# Shaping a minibinder interface with a bacterial nucleotidyltransferase domain

The target was a bacterial polymerase beta nucleotidyltransferase domain-containing protein, and the sequence used may represent a single domain. Its site comprised strand and loop residues, several of them acidic, bordered by helices bearing both charged and nonpolar side chains.

Target sequence: MDIEEILKQAALIISNELEGTYRLFLFGSRAKDISSDRSDIDIGILSDTRITAKQLLTIQEKLEQIPTLLKIDVVDFNAVDDEFKKIALKDAKDIEI

The 89-residue minibinder faced this site with helix 2, the loop after it, and helix 4.

Starting binder sequence: NNALLAAAGGEDSEAGLEARAKVLVGRQMDKIMGLRKKYRPKVNDYPEVQELAKEMRAAIDDPKKTADELMDILLDFSKQLFKVIKANQ

Here is the predicted structure of the unmutated complex.
Amino acid sequence: MDIEEILKQAALIISNELEGTYRLFLFGSRAKDISSDRSDIDIGILSDTRITAKQLLTIQEKLEQIPTLLKIDVVDFNAVDDEFKKIALKDAKDIEI
Amino acid sequence: NNALLAAAGGEDSEAGLEARAKVLVGRQMDKIMGLRKKYRPKVNDYPEVQELAKEMRAAIDDPKKTADELMDILLDFSKQLFKVIKANQ
């Protein structure tokens, strides 16, 4: 399964769990084009509403069910401090919903 | 009956769900700290940042904290961290 299909499945999982307005984006090594084909997939969520721990857990556990050997992590960017949020978002690649 | 079984399964796994949710919040904190270390490694050497990180880790290890309480504490940690970083620029 290629990265584009993985990201489409991830976006569907997240859209089924979250309500309201949010952005999805790829960050980390894959966003900076310094990754390998074995690099982790780091997905950031920036939501206008608070994401509960249960929502985040459900998302993460469903992401782990995607049939790939790659590790997929989700991060709630409302819990990222503003300086590093700005830095990370500068290099981030938006994921279309 | 299926609704009753789902509720009983949810109750039976409530402590397990809570424990897994708390582990996930710890992973969130670790990723956020790792992100900062990669871009601004000197910031992690500030005593104020180290103290905040110790407080957050202690909260994560506190068995009396719920996962949603930890999410709130993590958000507050990020706000305090920003204030410390801004004060040291």

All structures and binding outcomes described here were computed, and none came from an assay. Each variant was built on and compared with the baseline, the best design up to that point.

## The faces of helices 2 and 4

With histidine in place of Arg20 and threonine in place of Leu75, the binder was predicted to bind far worse. His20 still lay against target Leu57, but the salt bridge to target Glu61 became a hydrogen bond. Thr75 met target Ala79, whereas leucine had only grazed Arg50 and Asn78. Losing the charge pair may have mattered, but the two mutations were not separated. Neither was kept.

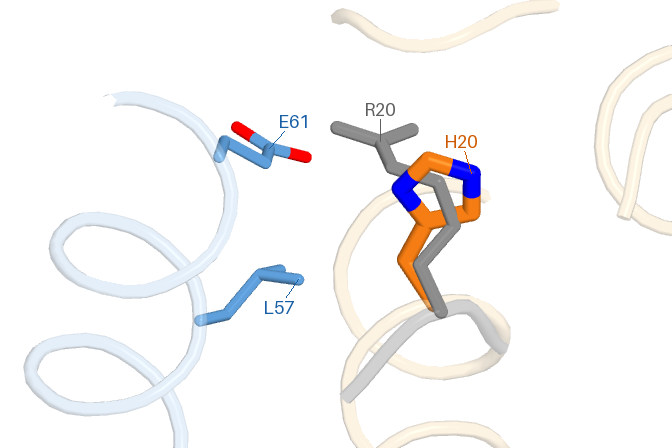
Histidine in place of Arg20 near target Leu57 and Glu61, with the old side chain gray, the new one orange and target residues blue. Dashes in these pictures mark polar contacts in a single prediction; the text counts only contacts that most of the models share.

The binder with isoleucine in place of Ala67 and alanine in place of Ser78 fell far short of the baseline in predicted binding. Position 67 remained marginal to the interface. Ala78 touched target Ala79 but lacked the hydroxyl that had bonded to its backbone, and binder Asp68 lost its hydrogen bond to the backbone of target Ala53. These polar losses offered a plausible explanation, without singling out either mutation. Both were discarded.

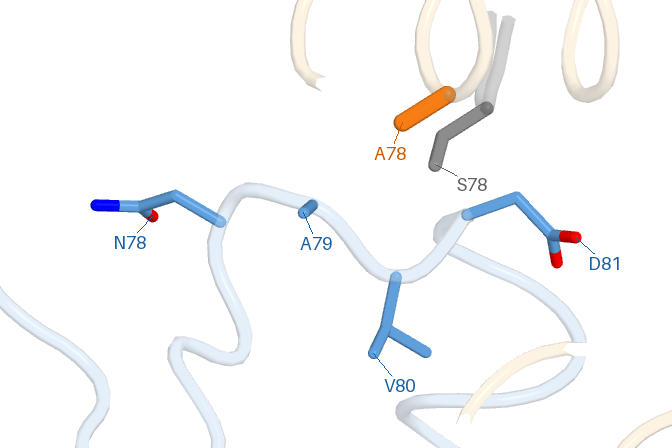
Alanine in place of Ser78, with target Asn78, Ala79, Val80 and Asp81.

## The loop after helix 2

The variant with phenylalanine in place of Arg40 was modelled as a greatly improved binder. Arginine had paired with target Glu83 and rested on Phe84, while the new ring lay against target Ile87. Binder Leu35 also gained contact with target Phe27, and binder Leu75 and Ser78 with target Val80. The broader nonpolar packing apparently outweighed the lost salt bridge and hydrogen bonds lost elsewhere. This variant became the baseline.

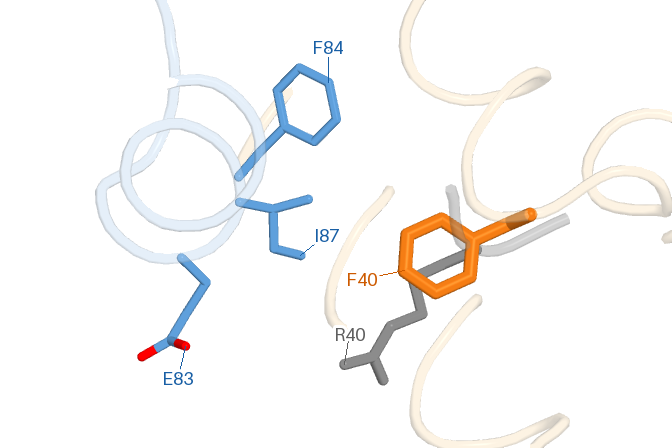
Phenylalanine in place of Arg40, with target Glu83, Phe84 and Ile87.

## The flanks of the site

Alanine in place of Leu24 reduced predicted binding. Leucine had spanned target Leu56, Leu57 and Gln60, whereas alanine reached only Leu57. Nearby, binder Arg27 lost its contact with target Gln60 and its salt bridge to Asp73. A methyl group was probably too small to cover this face of the target helix, and Leu24 was retained.

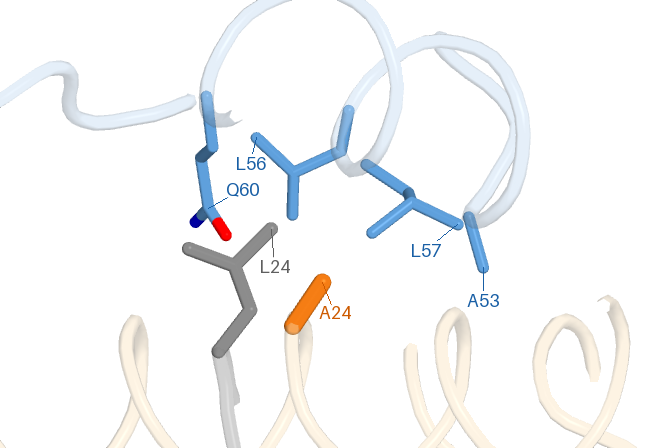
Alanine in place of Leu24, with target Ala53, Leu56, Leu57 and Gln60.

Set against the baseline, arginine in place of Asp72 gave about the same computed binding. The mutation replaced a salt bridge to target Arg50 with neighbouring positive charges, ordinarily an unfavorable exchange. New packing of binder Leu35 on target Ala88 and binder Phe40 on target Phe84 may have compensated, or the bridge may have contributed little. Asp72 stayed.

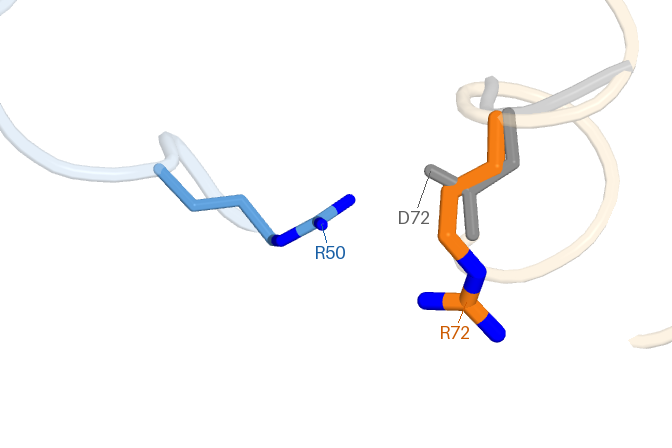
Arginine in place of Asp72, with target Arg50.

For the variant with methionine in place of Lys38, the interface was predicted to be stronger. Lysine had only brushed target Gly28 and Ser29, whereas methionine settled against Gly28 and Lys32. Binder Ile32, Tyr39 and Phe40 also gained packing. An uncharged side chain presumably suited the hydrocarbon stem of the target lysine better than another positive charge did. Met38 was carried forward.

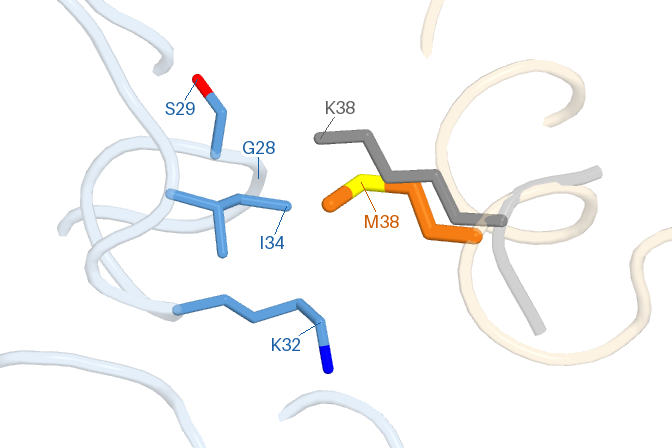
Methionine in place of Lys38, with target Gly28, Ser29, Lys32 and Ile34.

The binder with isoleucine in place of Leu17 and lysine in place of Leu75 roughly matched the baseline in predicted affinity. Position 17 scarcely reached the target with either side chain. Lys75 kept contact with target Ala79, exchanged Val80 for packing and a backbone hydrogen bond at Asn78, and approached the like charge of target Lys85. Gains and costs may have balanced, and the pair was not adopted.

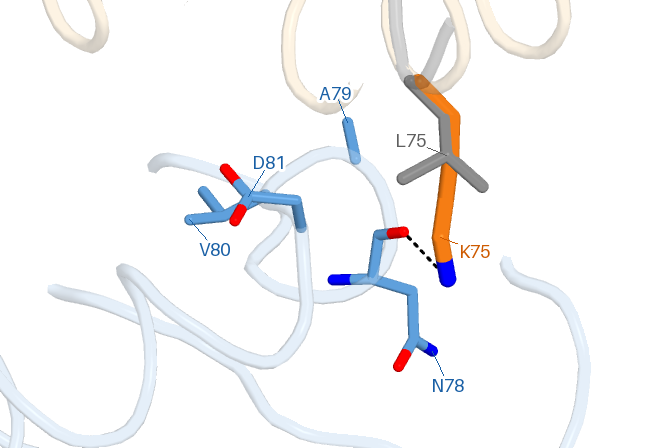
Lysine in place of Leu75, with target Asn78, Ala79, Val80 and Asp81.

## The C-terminal part of helix 2 and its loop

The variant with alanine in place of Phe40 behaved as a weaker binder in the predictions. In this baseline the ring lay against both Phe84 and Ile87 of the target, but alanine made no lasting contact. Neighbouring binder Tyr39 also lost its packing on target Phe84 and Ala88. This suggested that the ring contributed something of its own, beyond removing arginine's charge. Phe40 was retained.

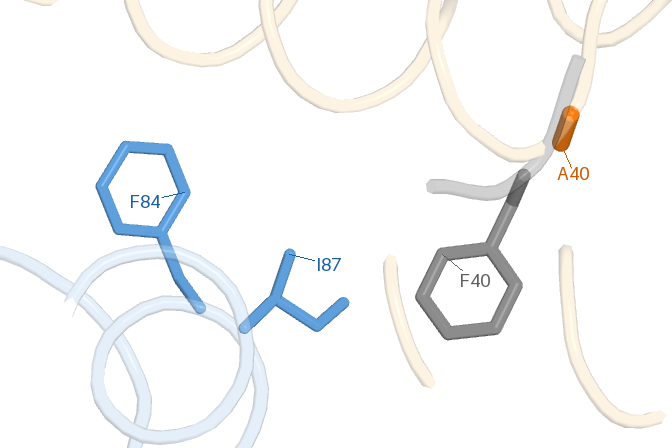
Alanine in place of Phe40, with target Phe84 and Ile87.

Tyrosine in place of Met38 had little effect on predicted binding. The ring maintained contact with target Lys32 but not Gly28, and binder Phe82 lost contact with target Ile87. Position 38 thus seemed to accept either a flexible or an aromatic uncharged side chain alongside the target lysine. Methionine remained in the baseline.

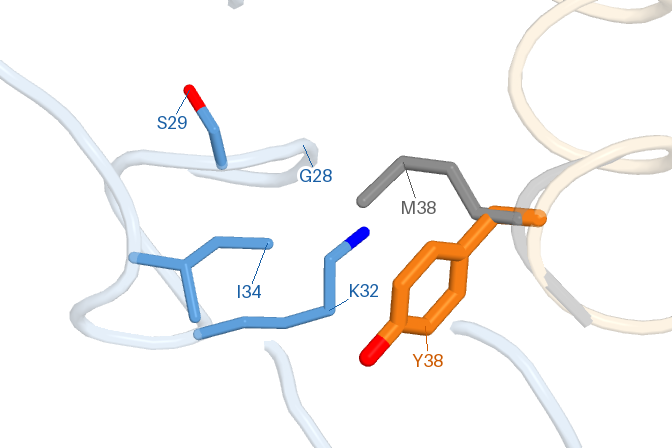
Tyrosine in place of Met38, with target Gly28, Ser29, Lys32 and Ile34.

Compared with the baseline, valine in place of Ile32 stood about level in computed binding. Both side chains touched target Val80, but valine met Phe84 instead of Val75, while binder Lys31 gained contact with target Phe27. The smaller branched residue apparently redistributed the packing without weakening it. Ile32 was kept.

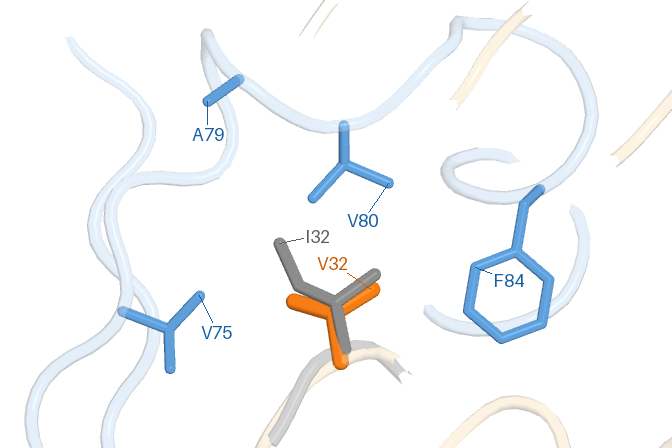
Valine in place of Ile32, with target Val75, Ala79, Val80 and Phe84.

With isoleucine in place of Leu17 and methionine in place of Arg36, the design was predicted to bind better. Ile17 only skimmed target Lys54 and Leu57. Met36 gave up arginine's salt bridge to target Asp81 but stayed against Phe84, a suitable partner for its nonpolar side chain. On helix 4, binder Ser78 shifted its hydrogen bonding from the target Asp81 side chain to the Ala79 backbone, and binder Lys86 paired with target Glu83. Met36 was the likelier contributor given its position, but it was never tested alone. Both mutations entered the baseline.

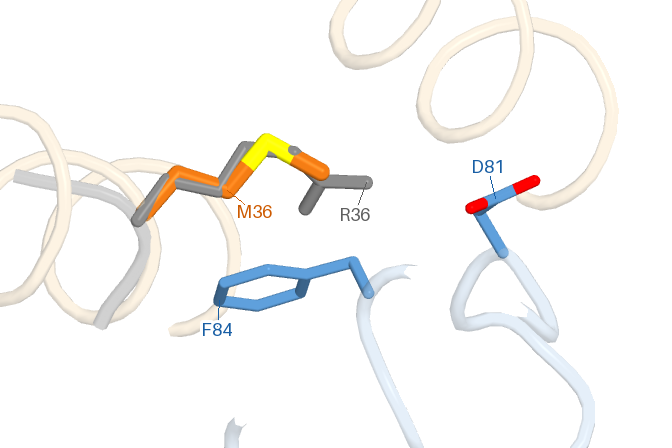
Methionine in place of Arg36, with target Asp81 and Phe84.

## The target strand and the loop and helix beyond it

The binder with histidine in place of Gln28 was expected to bind about as well as the baseline. Glutamine had touched target Leu56 and hydrogen-bonded to the backbone of Val74 and Asp76. Histidine preserved the Asp76 bond and lay against Val75 and Asp76, perhaps making up in packing what it lost in polar contact. Gln28 stayed.

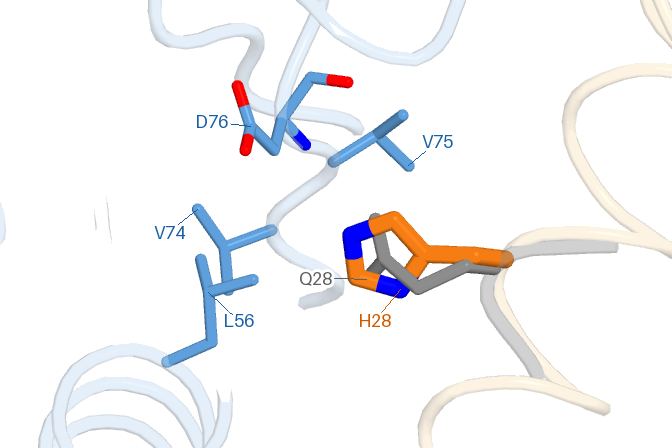
Histidine in place of Gln28, with target Leu56, Val74, Val75 and Asp76.

The variant with lysine in place of both Met71 and Leu75 was modelled as roughly equivalent to the baseline. Where methionine had rested on target Asp76, Lys71 formed a salt bridge, and it also bonded to the backbone of target Ile51. Lys75 bonded to the target Asn78 backbone and paired with Asp82, though close to target Lys85. The cost of stripping water from charged groups may have offset these interactions. Neither mutation was kept.

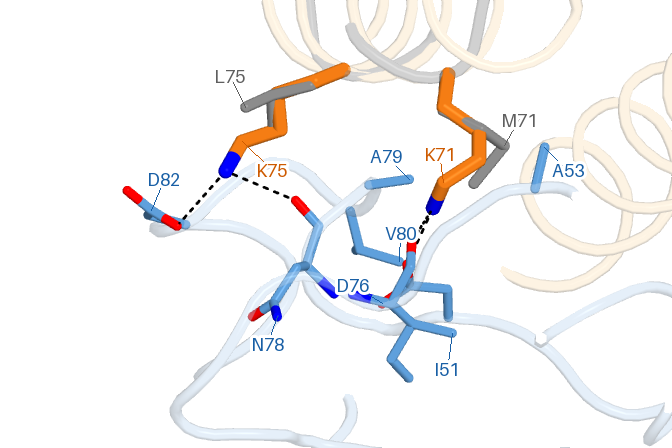
Lysine in place of Met71 and Leu75, with target Ile51, Ala53, Asp76, Asn78, Ala79, Val80 and Asp82.

Phenylalanine in place of Tyr39, together with lysine in place of Leu75, left predicted binding essentially unchanged. Phe39 lost the hydrogen bond to target Asp91 and the contact with Lys32, but still lay against Phe84, Ile87 and Ala88. Lys75 again reached target Asn78 and Asp82. The ring at position 39 seemed more important than its hydroxyl, although compensation by Lys75 was possible. The baseline stood.

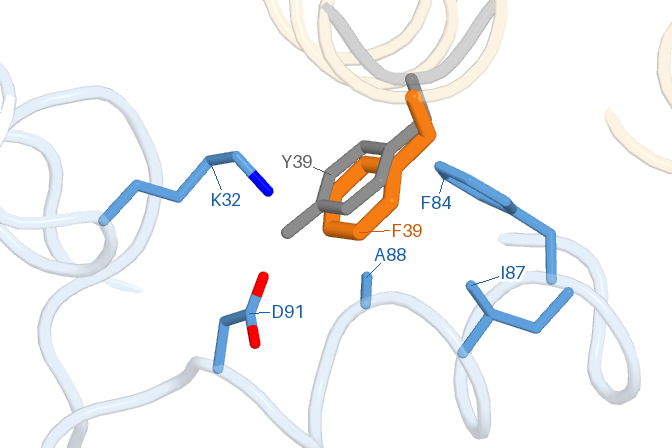
Phenylalanine in place of Tyr39, with target Lys32, Phe84, Ile87, Ala88 and Asp91.

On its own, lysine in place of Leu75 approximately equalled the baseline in computed affinity. Its long side chain preserved leucine's packing on target Ala79 and Val80, adding a hydrogen bond to the Asn78 backbone and a salt bridge to Asp82. Repulsion from target Lys85, or the cost of desolvation, may have cancelled the benefit. Leu75 was retained.

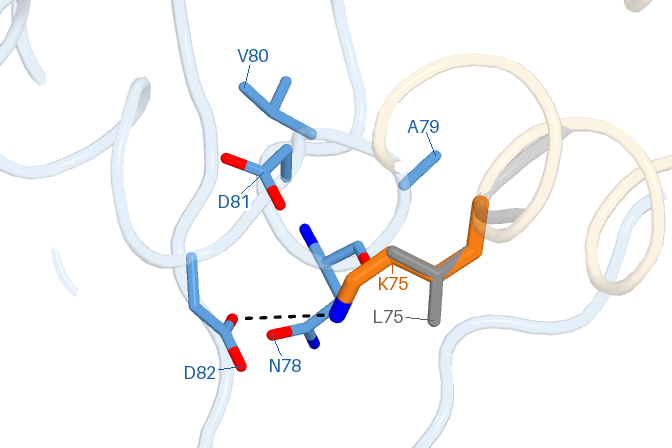
Lysine in place of Leu75, with target Asn78, Ala79, Val80, Asp81 and Asp82.

For the variant with asparagine in place of Gln28 and lysine in place of Leu75, predicted binding was about the same. The shorter amide still bonded to the backbone of target Val74 and Asp76, touching Val75 instead of Leu56, and Lys75 repeated its previous contacts. As with histidine, continued hydrogen bonding to the strand may have explained the tolerance at position 28. Neither mutation was adopted.

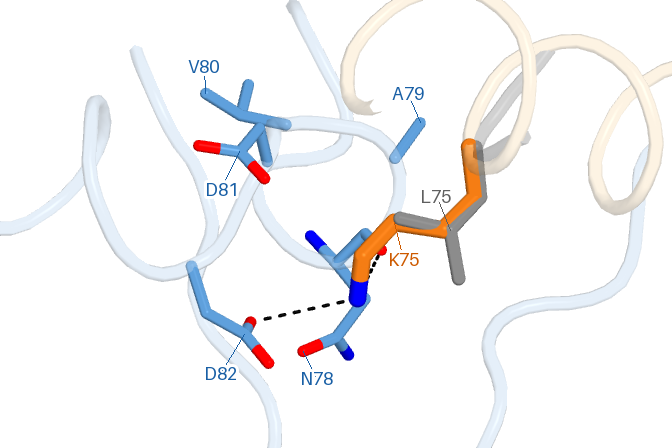
Lysine in place of Leu75 in this variant, with target Asn78, Ala79, Val80, Asp81 and Asp82.

The binder with glutamine in place of Ile32 and threonine in place of Asp72 was predicted to perform much like the baseline. Gln32 stayed against target Val80 and bonded to the Ala79 backbone, while binder Ser78 lost its own bond there. Thr72 gave up the salt bridge to target Arg50 and found no stable partner, again suggesting that this bridge contributed little. The pair was not carried forward.

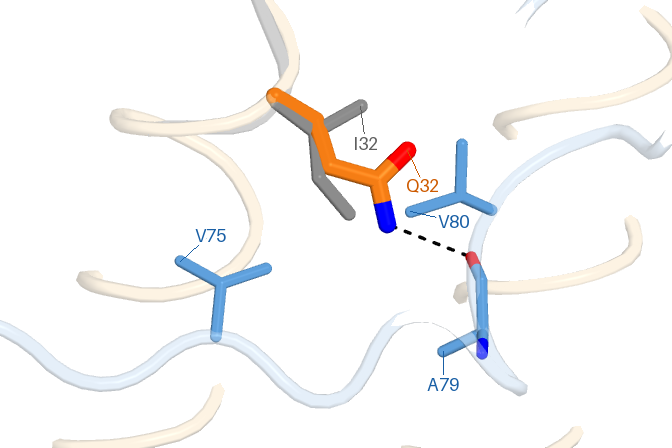
Glutamine in place of Ile32, with target Val75, Ala79 and Val80.

## The interface as a whole

The best design carried isoleucine in place of Leu17, methionine in place of both Arg36 and Lys38, and phenylalanine in place of Arg40. It was predicted to bind far better than the starting design, and its interface was modelled with confidence.

Final binder sequence: NNALLAAAGGEDSEAGIEARAKVLVGRQMDKIMGLMKMYFPKVNDYPEVQELAKEMRAAIDDPKKTADELMDILLDFSKQLFKVIKANQ

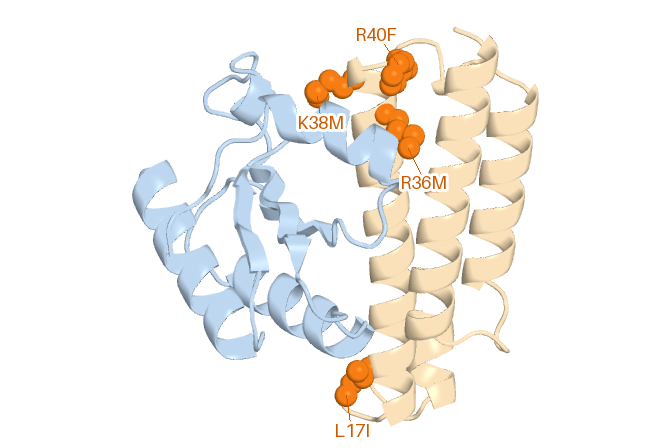
The final complex, with the target pale blue, the binder pale orange and side chains that differ from the start as orange spheres.

The predictions favored substantial, uncharged side chains where helix 2 ran into its loop. The clearest cases were phenylalanine at binder position 40, near target Phe84 and Ile87, and methionine or tyrosine at position 38, against target Lys32. Methionine at position 36 fitted this pattern, although its gain was seen only alongside Ile17. Binder Leu35 and an aromatic ring at position 39 completed the patch, while Leu24 covered target Leu56 and Leu57.

Around this packing, the favored designs kept polar contacts. Glutamine, asparagine or histidine at binder position 28 bonded to the target strand, and binder Arg27 and Lys31, which were never varied, paired with acidic residues including target Asp73. Binder Arg20 and Ser78 appeared worth preserving, on the evidence of double mutations only. Positions 32, 71, 72 and 75 accepted some substitutions, but extra salt bridges from 71 and 75 brought no predicted gain. Above all, the predictions argued against trimming Leu24 or Phe40 to alanine, and against the original positively charged residues at positions 38 and 40.